# Side-chain requirements of a nanobody against a bHLH30-like transcription factor

The site on this bHLH30-like transcription factor from Chenopodioideae poses a problem of mixed chemistry. Its largely helical surface places leucine, phenylalanine and very small residues among acidic and basic side chains, so a binder must cover nonpolar patches while accommodating the charges beside them. All structures and outcomes described here are predictions from a structural model, unverified by experiment.

Target sequence: MPKNMELCWKSLGQVRESPISESKKGEIIKTPERFGKKDSSERKNSAALRNHCEAERRRRERINGHFSTLRDFLPCTDKMDKATLLAKVITQVRVLKKQAIEASKGLLVPTDADEVTVEPYNDDDIADDSLAFRVSICCHYRPEVIPDIRQTINDLKLNINKADISTLEGRVKNVLIVTGYKEDIGGDDKIERFSKCIHGALCSVLDKISASEESLATTMFPNKRRKVSCFESSTSTPSL

Starting nanobody: EVQLVESGGGLVQAGGSLRLSCVASGIDILDSILAWYRQPPGNERDWVATIVRTTENPADSVKGRFTVSRDNAKNTLYLQMNSLEPEDTATYYCWDVHRDIWGQGTLVTVSS

Co-folded model of the target and the binder:
Amino acid sequence: MPKNMELCWKSLGQVRESPISESKKGEIIKTPERFGKKDSSERKNSAALRNHCEAERRRRERINGHFSTLRDFLPCTDKMDKATLLAKVITQVRVLKKQAIEASKGLLVPTDADEVTVEPYNDDDIADDSLAFRVSICCHYRPEVIPDIRQTINDLKLNINKADISTLEGRVKNVLIVTGYKEDIGGDDKIERFSKCIHGALCSVLDKISASEESLATTMFPNKRRKVSCFESSTSTPSL
Amino acid sequence: EVQLVESGGGLVQAGGSLRLSCVASGIDILDSILAWYRQPPGNERDWVATIVRTTENPADSVKGRFTVSRDNAKNTLYLQMNSLEPEDTATYYCWDVHRDIWGQGTLVTVSS
Repeated sequence: MPKNMELCWKSLGQVRESPISESKKGEIIKTPERFGKKDSSERKNSAALRNHCEAERRRRERINGHFSTLRDFLPCTDKMDKATLLAKVITQVRVLKKQAIEASKGLLVPTDADEVTVEPYNDDDIADDSLAFRVSICCHYRPEVIPDIRQTINDLKLNINKADISTLEGRVKNVLIVTGYKEDIGGDDKIERFSKCIHGALCSVLDKISASEESLATTMFPNKRRKVSCFESSTSTPSL
Repeated sequence: EVQLVESGGGLVQAGGSLRLSCVASGIDILDSILAWYRQPPGNERDWVATIVRTTENPADSVKGRFTVSRDNAKNTLYLQMNSLEPEDTATYYCWDVHRDIWGQGTLVTVSS
């Protein structure tokens, strides 16, 4: 992690401070003036100050470049101060977020978070003697994801009536309508309990895939290990 | 007639272990999806774990401590509970998911 960057985009990343207070002037003194030590210290201090000033100048140039880029994205902002520019950027981001939500209505878009949700599904297409659930699974794409989901649905004695699958940026999202036979025309408690069983089985699919392949990790991205946070905290999901 | 009968509950000290059994009759557990639920005193039933074929799926609250298995020859589902905590005190039930049939339950009490 580059030092200057850790302060900008996260709250940690520690920088080490520094080095050197250790003037090594050791003492191996076979030759007394082997170092014009004072002149050397003054030159080293001056070089260190120069390097620091140059690093700060490069930092400010990067920041000003980012502001210039932001000005190019916005209409008529050439004389705007930085605070007003940022306020306009924030407003524009909110507008774009609303537009993206509207444009995404009815589309299936994977997100960066692993998720499994299961909720009861009712529709006129579903026979009265059938239980139906809408199942949503979002994770990193792997070749075994879809086959393992299908096998798990079969092992639960459910059928897939409908499947919508989408990918974006190496992520896959599956939204399935699954059905099973309902032996009793039972209460909602039974449907909710079965939902938890379905949810657990699908979470195990994601866990199994992660475990069997943690070594695919010839990857350079340390954050890939965080994907094990797939909704095992599903106690907070709507599929209670 | 289909019946599920739980056994193995009792009093145990925190940190202890118990193994619960659920014997099924009238069905073949190989063809059934079975789950463990528990009902703490004064509360609703909570999901504990499900087994689908050979894959166990424990709830997060018991993952690593509880293990589900079955013996198809004895038509029996097991719940091995380790590292028990007082909040594990409950009546434990096995449940046939598709048939919506419950056993009578077996009480587990974990004392401090």

Numbering is sequential along each chain and follows no antibody scheme. Every substitution is made in the binder, and each design is compared with the reference, the best design up to that point.

1. N57→A, in CDR2, is predicted to favor binding and becomes part of the reference. Asparagine lies against target G200 and A201 and hydrogen-bonds to S204. Alanine keeps the G200 contact, while the backbone of binder E56 takes over the bond to S204. A methyl group plausibly suits a stretch of helix whose own small residues allow close approach.

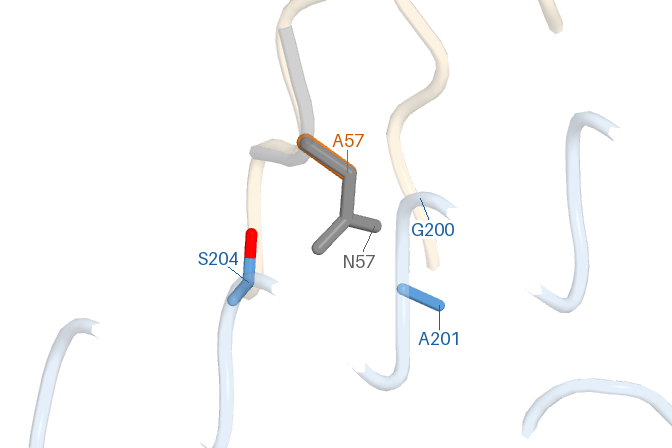
N57→A near target G200, A201 and S204, with the old binder laid onto the new pose, the old side chain gray, the new one orange and target residues blue. Throughout, dashed lines are the polar contacts of just the one model drawn; the text follows the consensus of the predictions, so the two can differ.

2. Per the model, binding moves upward after I33→V + P58→R, and both are carried forward. In CDR1, valine touches target L156 and K157 as isoleucine does; in CDR2, arginine only grazes S204, like proline. Binder W95 gains contact with target F194, while binder D31 loses its backbone hydrogen bond to K157 and binder T50 leaves C197. These shifts do not clearly explain the gain, and neither substitution can be credited alone.

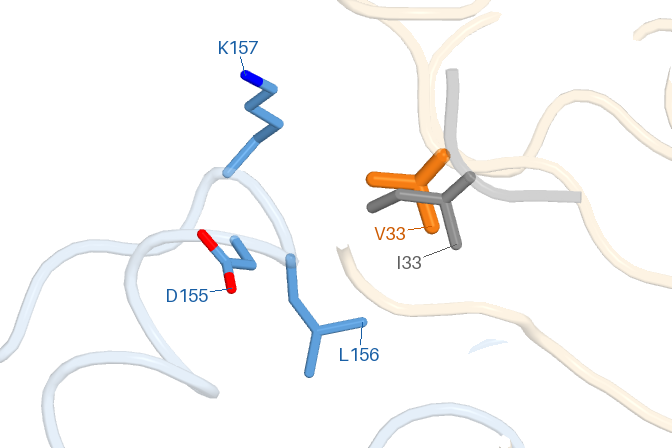
I33→V beside target D155, L156 and K157.

3. The H98→Y variant probably binds about as strongly as the reference, which is retained. This CDR3 histidine hydrogen-bonds to the backbone of target L156 and rests on K157 and F194. Tyrosine preserves these interactions, adds a bond to the K157 backbone and reaches G180 and Y181. Losses elsewhere, including the salt bridge from binder R53 to target D155, may offset the additions.

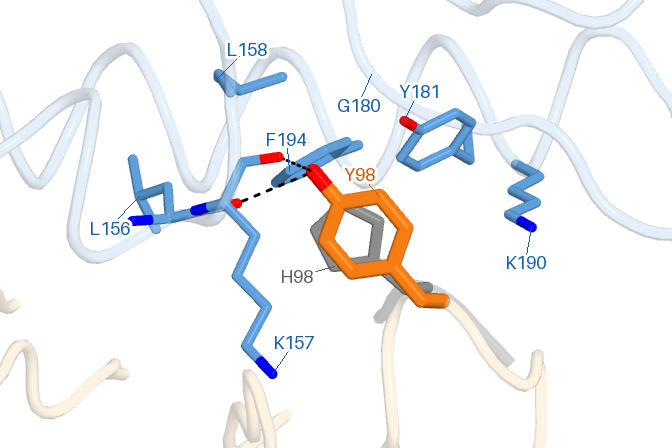
H98→Y among target L156, K157, G180, Y181 and F194.

4. In silico, R53→Y + R99→I should lower affinity, and the pair is discarded. Tyrosine in CDR2 still contacts target D155 but cannot form arginine's salt bridge. Position 99, in CDR3, has no persistent target contact with either residue. A largely nonpolar ring beside a carboxylate is a possible cause, although the two effects cannot be separated.

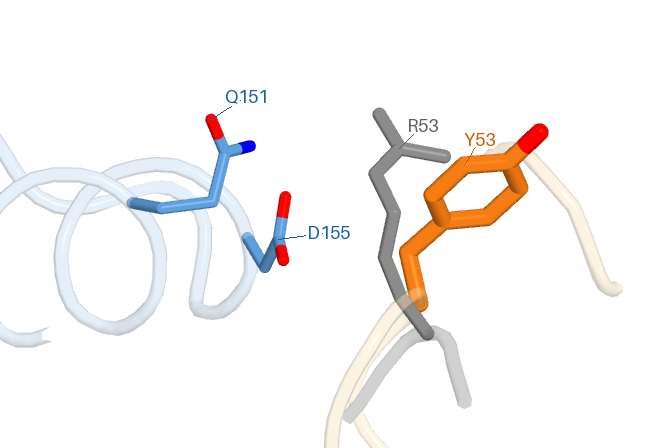
R53→Y beside target Q151 and D155.

5. The predicted outlook for R53→N is neutral, so the reference stands. Asparagine stays against target D155 without the salt bridge, and binder D46 gains an ion pair with target K196. The bridge to D155 therefore seems dispensable, at least with a polar replacement.

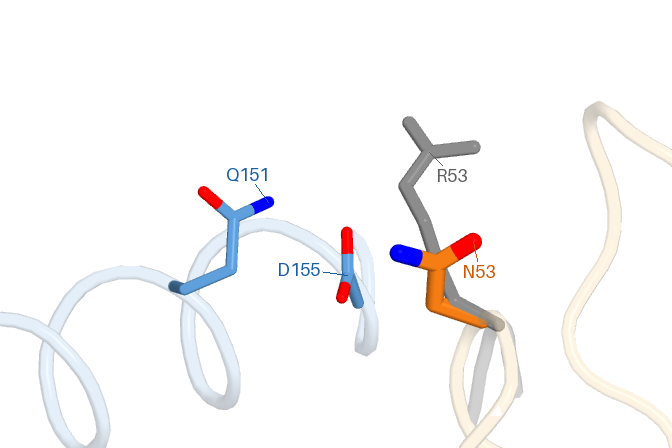
R53→N beside target Q151 and D155.

6. R53→K has little influence on predicted binding and is not adopted. Lysine retains the positive charge and touches target D155, yet forms no salt bridge. Binder V33 and W47 also lose contact with target K157 and C197, respectively, at no evident cost.

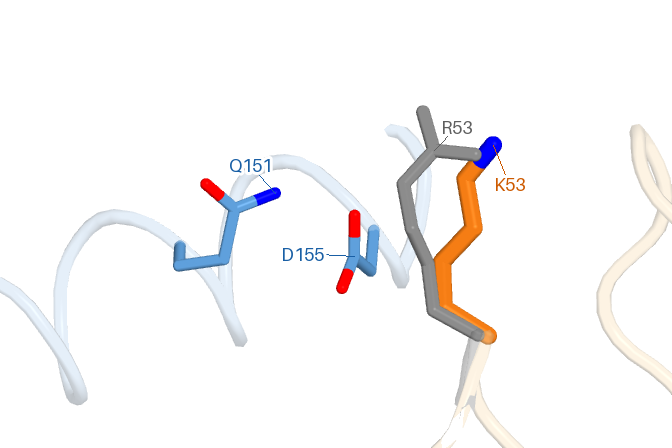
R53→K beside target Q151 and D155.

7. Modelled binding falls after R53→V, which is rejected. Valine touches target D155 without a salt bridge, and the same V33 and W47 contacts disappear as with lysine, so these losses alone cannot account for the decline. With arginine, lysine and asparagine all tolerated, the likelier inference is that the aspartate prefers a polar neighbor to a branched hydrocarbon.

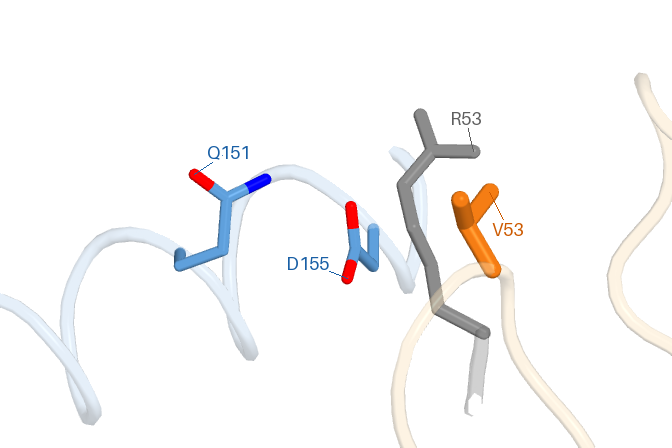
R53→V beside target Q151 and D155.

8. The D31→N variant is expected to bind about as well as the reference and is set aside. Both the acid and the amide make only marginal contact with target K157 from CDR1, and binder W47 slips away from target C197. The negative charge apparently contributes little at this distance from the lysine.

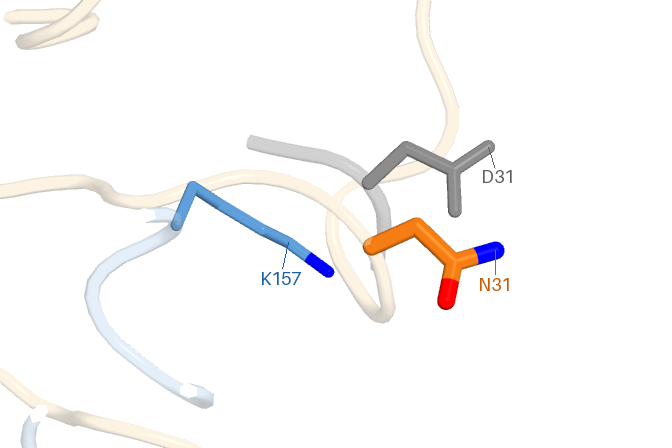
D31→N near target K157.

9. In silico, T55→P should lower affinity sharply, and it is not kept. The CDR2 threonine only brushes target S204 and K208, but with proline the binder has no reliably predicted placement. Proline removes a backbone NH and restricts the chain, so it may disturb a loop that carries several other contacts.

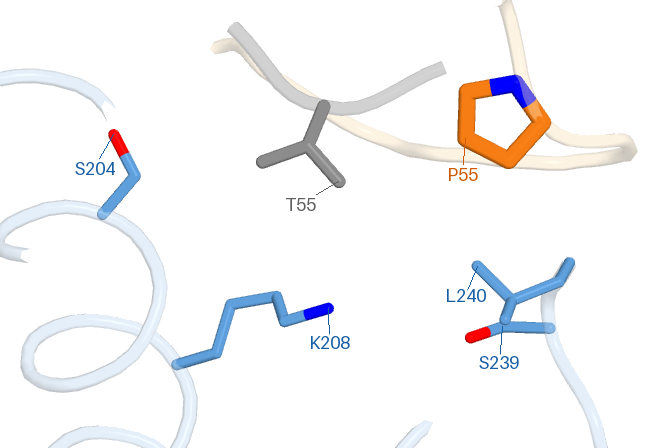
T55→P near target S204 and K208, with the variant laid onto the earlier design's pose.

10. T54→S + A57→N has a negative predicted outlook and is dropped. Neither residue at CDR2 position 54 holds a lasting target contact. Asparagine 57 regains its hydrogen bond to target S204 and, like alanine in the reference, lies on G200 and A201, while binder V33 loses target K157. The result agrees with the preference for alanine in design 1, though serine may share the responsibility.

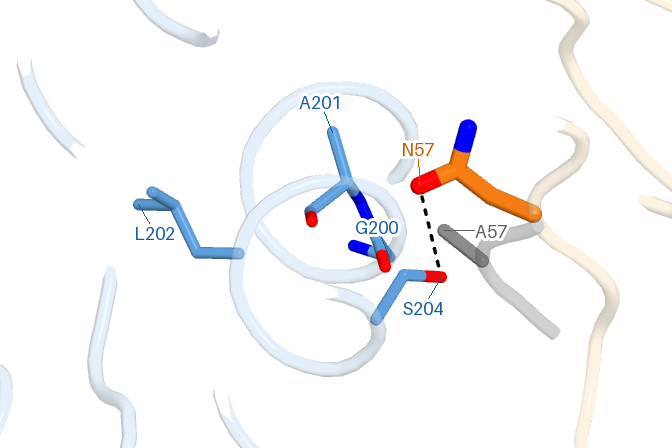
A57→N beside target G200, A201 and S204.

11. A57→R is predicted to disfavor binding strongly, so alanine stays. Where the methyl group sits against target G200 and A201, arginine leaves the model unable to place the binder with confidence. Its long, charged side chain probably finds no room against the helix, consistent with alanine also outperforming asparagine.

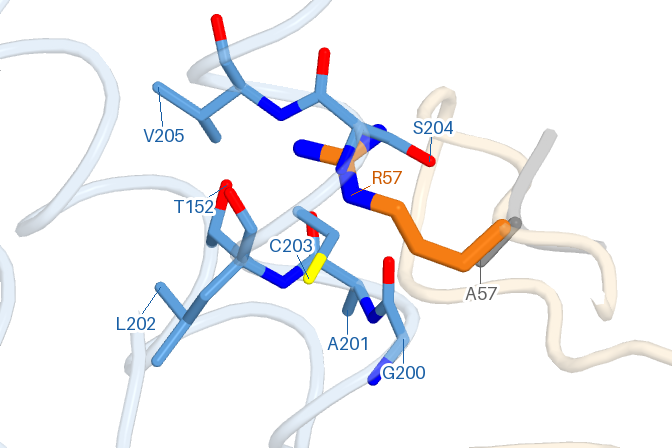
A57→R near target G200, A201 and S204, with the variant laid onto the earlier design's pose.

12. Per the model, W95→S moves binding neither up nor down, and the reference is unchanged. The CDR3 tryptophan covers target K190, R193 and F194, whereas serine makes no stable contact. Elsewhere, binder D46 pairs with target K196, T50 meets C197 and the T54 backbone bonds to D155, while binder V52, R53 and A57 each lose an interaction. This rearrangement may compensate for the missing ring.

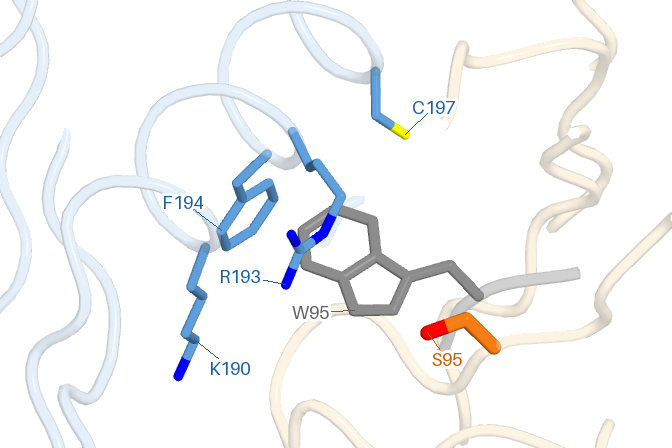
W95→S facing target K190, R193, F194 and C197.

13. The V97→T variant probably binds about as strongly as the reference and is not taken forward. Both CDR3 residues rest on target F194. Their similar branched shapes suggest that fit matters more here than the exchange of a methyl for a hydroxyl.

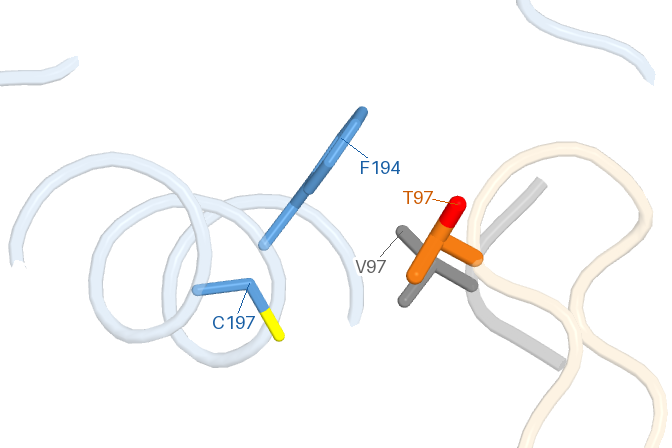
V97→T beside target F194 and C197.

14. D31→P + S32→F should greatly reduce computed affinity, and both are discarded. The original CDR1 residues lie just within reach of target K157, and the variant yields no dependable binding geometry. Backbone restriction by proline or crowding by phenylalanine could be responsible; the pair does not distinguish them.

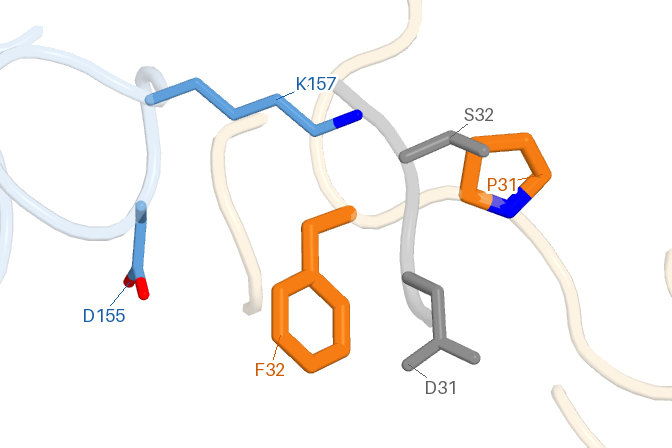
D31→P and S32→F near target D155 and K157.

15. The predicted outlook for V52→T is positive, and it joins the reference. Threonine keeps valine's contacts with target D155 and L156 but gives up T152. Around it in CDR2, T54 now hydrogen-bonds to target D155, T55 settles on A201 and T50 returns to C197. Binder W47 leaves C197, R53 no longer rests on D155, and the E56 bond to S204 is lost. A hydroxyl on a valine-sized frame may suit this boundary between acid and leucine, allowing the loop to reseat.

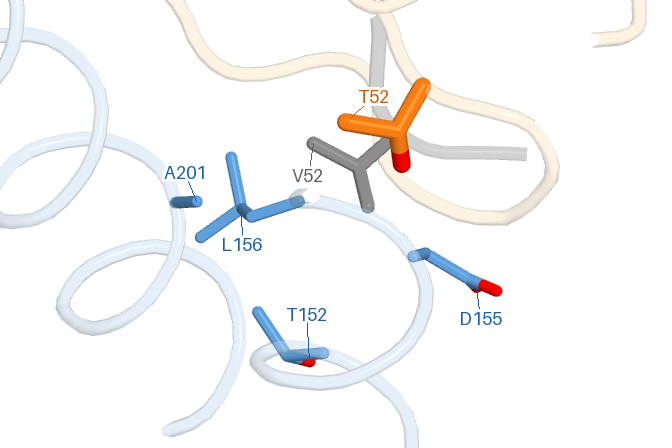
V52→T among target T152, D155, L156 and A201.

16. T55→Y is predicted to impair binding severely and is rejected. Threonine touches target A201, while tyrosine extends to T152 and L156 as well. The added contacts do not explain the decline, but a large ring wedged between the two target helices could strain the seating of CDR2. As with proline, the loop appears sensitive to a change of shape here.

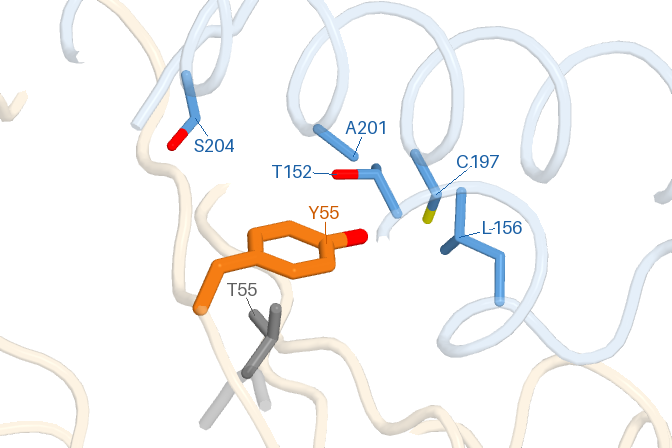
T55→Y among target T152, L156, C197, A201 and S204.

17. Modelled binding moves downward after D100→W, which is not retained. Both CDR3 residues contact target K190, but with the second tryptophan present, binder W95 loses its own contact with that lysine. The indole may compete for space, and it removes a negative charge from beside a basic side chain.

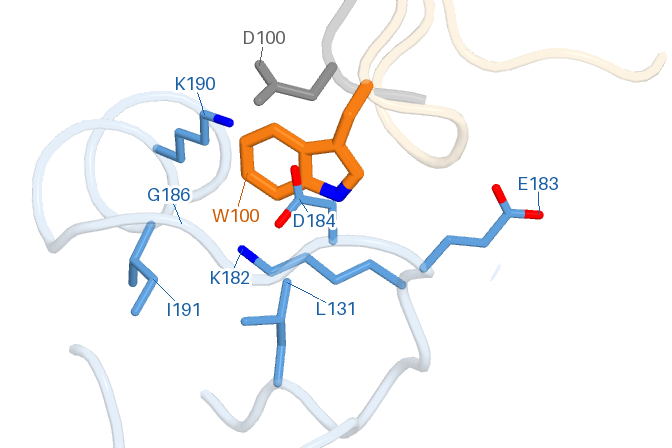
D100→W near target E183, D184 and K190.

The best design overall is design 15, carrying I33→V + V52→T + N57→A + P58→R. It is predicted to bind far better than the starting nanobody, with a confidently modelled interface.

Final sequence: EVQLVESGGGLVQAGGSLRLSCVASGIDILDSVLAWYRQPPGNERDWVATITRTTEARADSVKGRFTVSRDNAKNTLYLQMNSLEPEDTATYYCWDVHRDIWGQGTLVTVSS

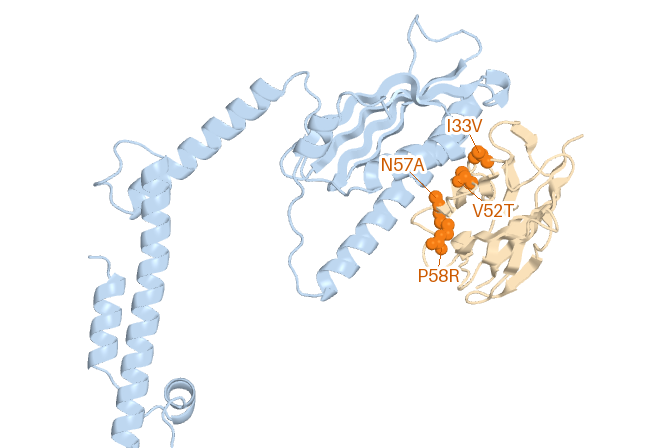
The final complex, with the target pale blue, the binder pale orange and side chains that differ from the start as orange spheres.

The predictions favor a compact CDR2 against this target: alanine at binder position 57 over target G200, threonine at 52 against D155 and L156, and threonine retained at 55 on A201. Binder T54 supplies a hydrogen bond to D155, and position 53 does best with a polar side chain, which need not be charged. Binder V33 also covers target L156, while F194 is met by valine or threonine at 97 and histidine or tyrosine at 98. Binder W95 lies across target K190 and R193 but appears replaceable, whereas aspartate is preferred to tryptophan at 100.

The framework completes the interface, with binder Y37 and W102 on target R193, W47 on K196 and G200, and K63 paired with D207, although these positions remain untested. The predictions argue against larger residues at 57, proline or tyrosine at 55, valine at 53, and proline with phenylalanine at 31 and 32. On this surface, they favor small, well-fitting side chains in CDR2 over bulk that merely adds contacts.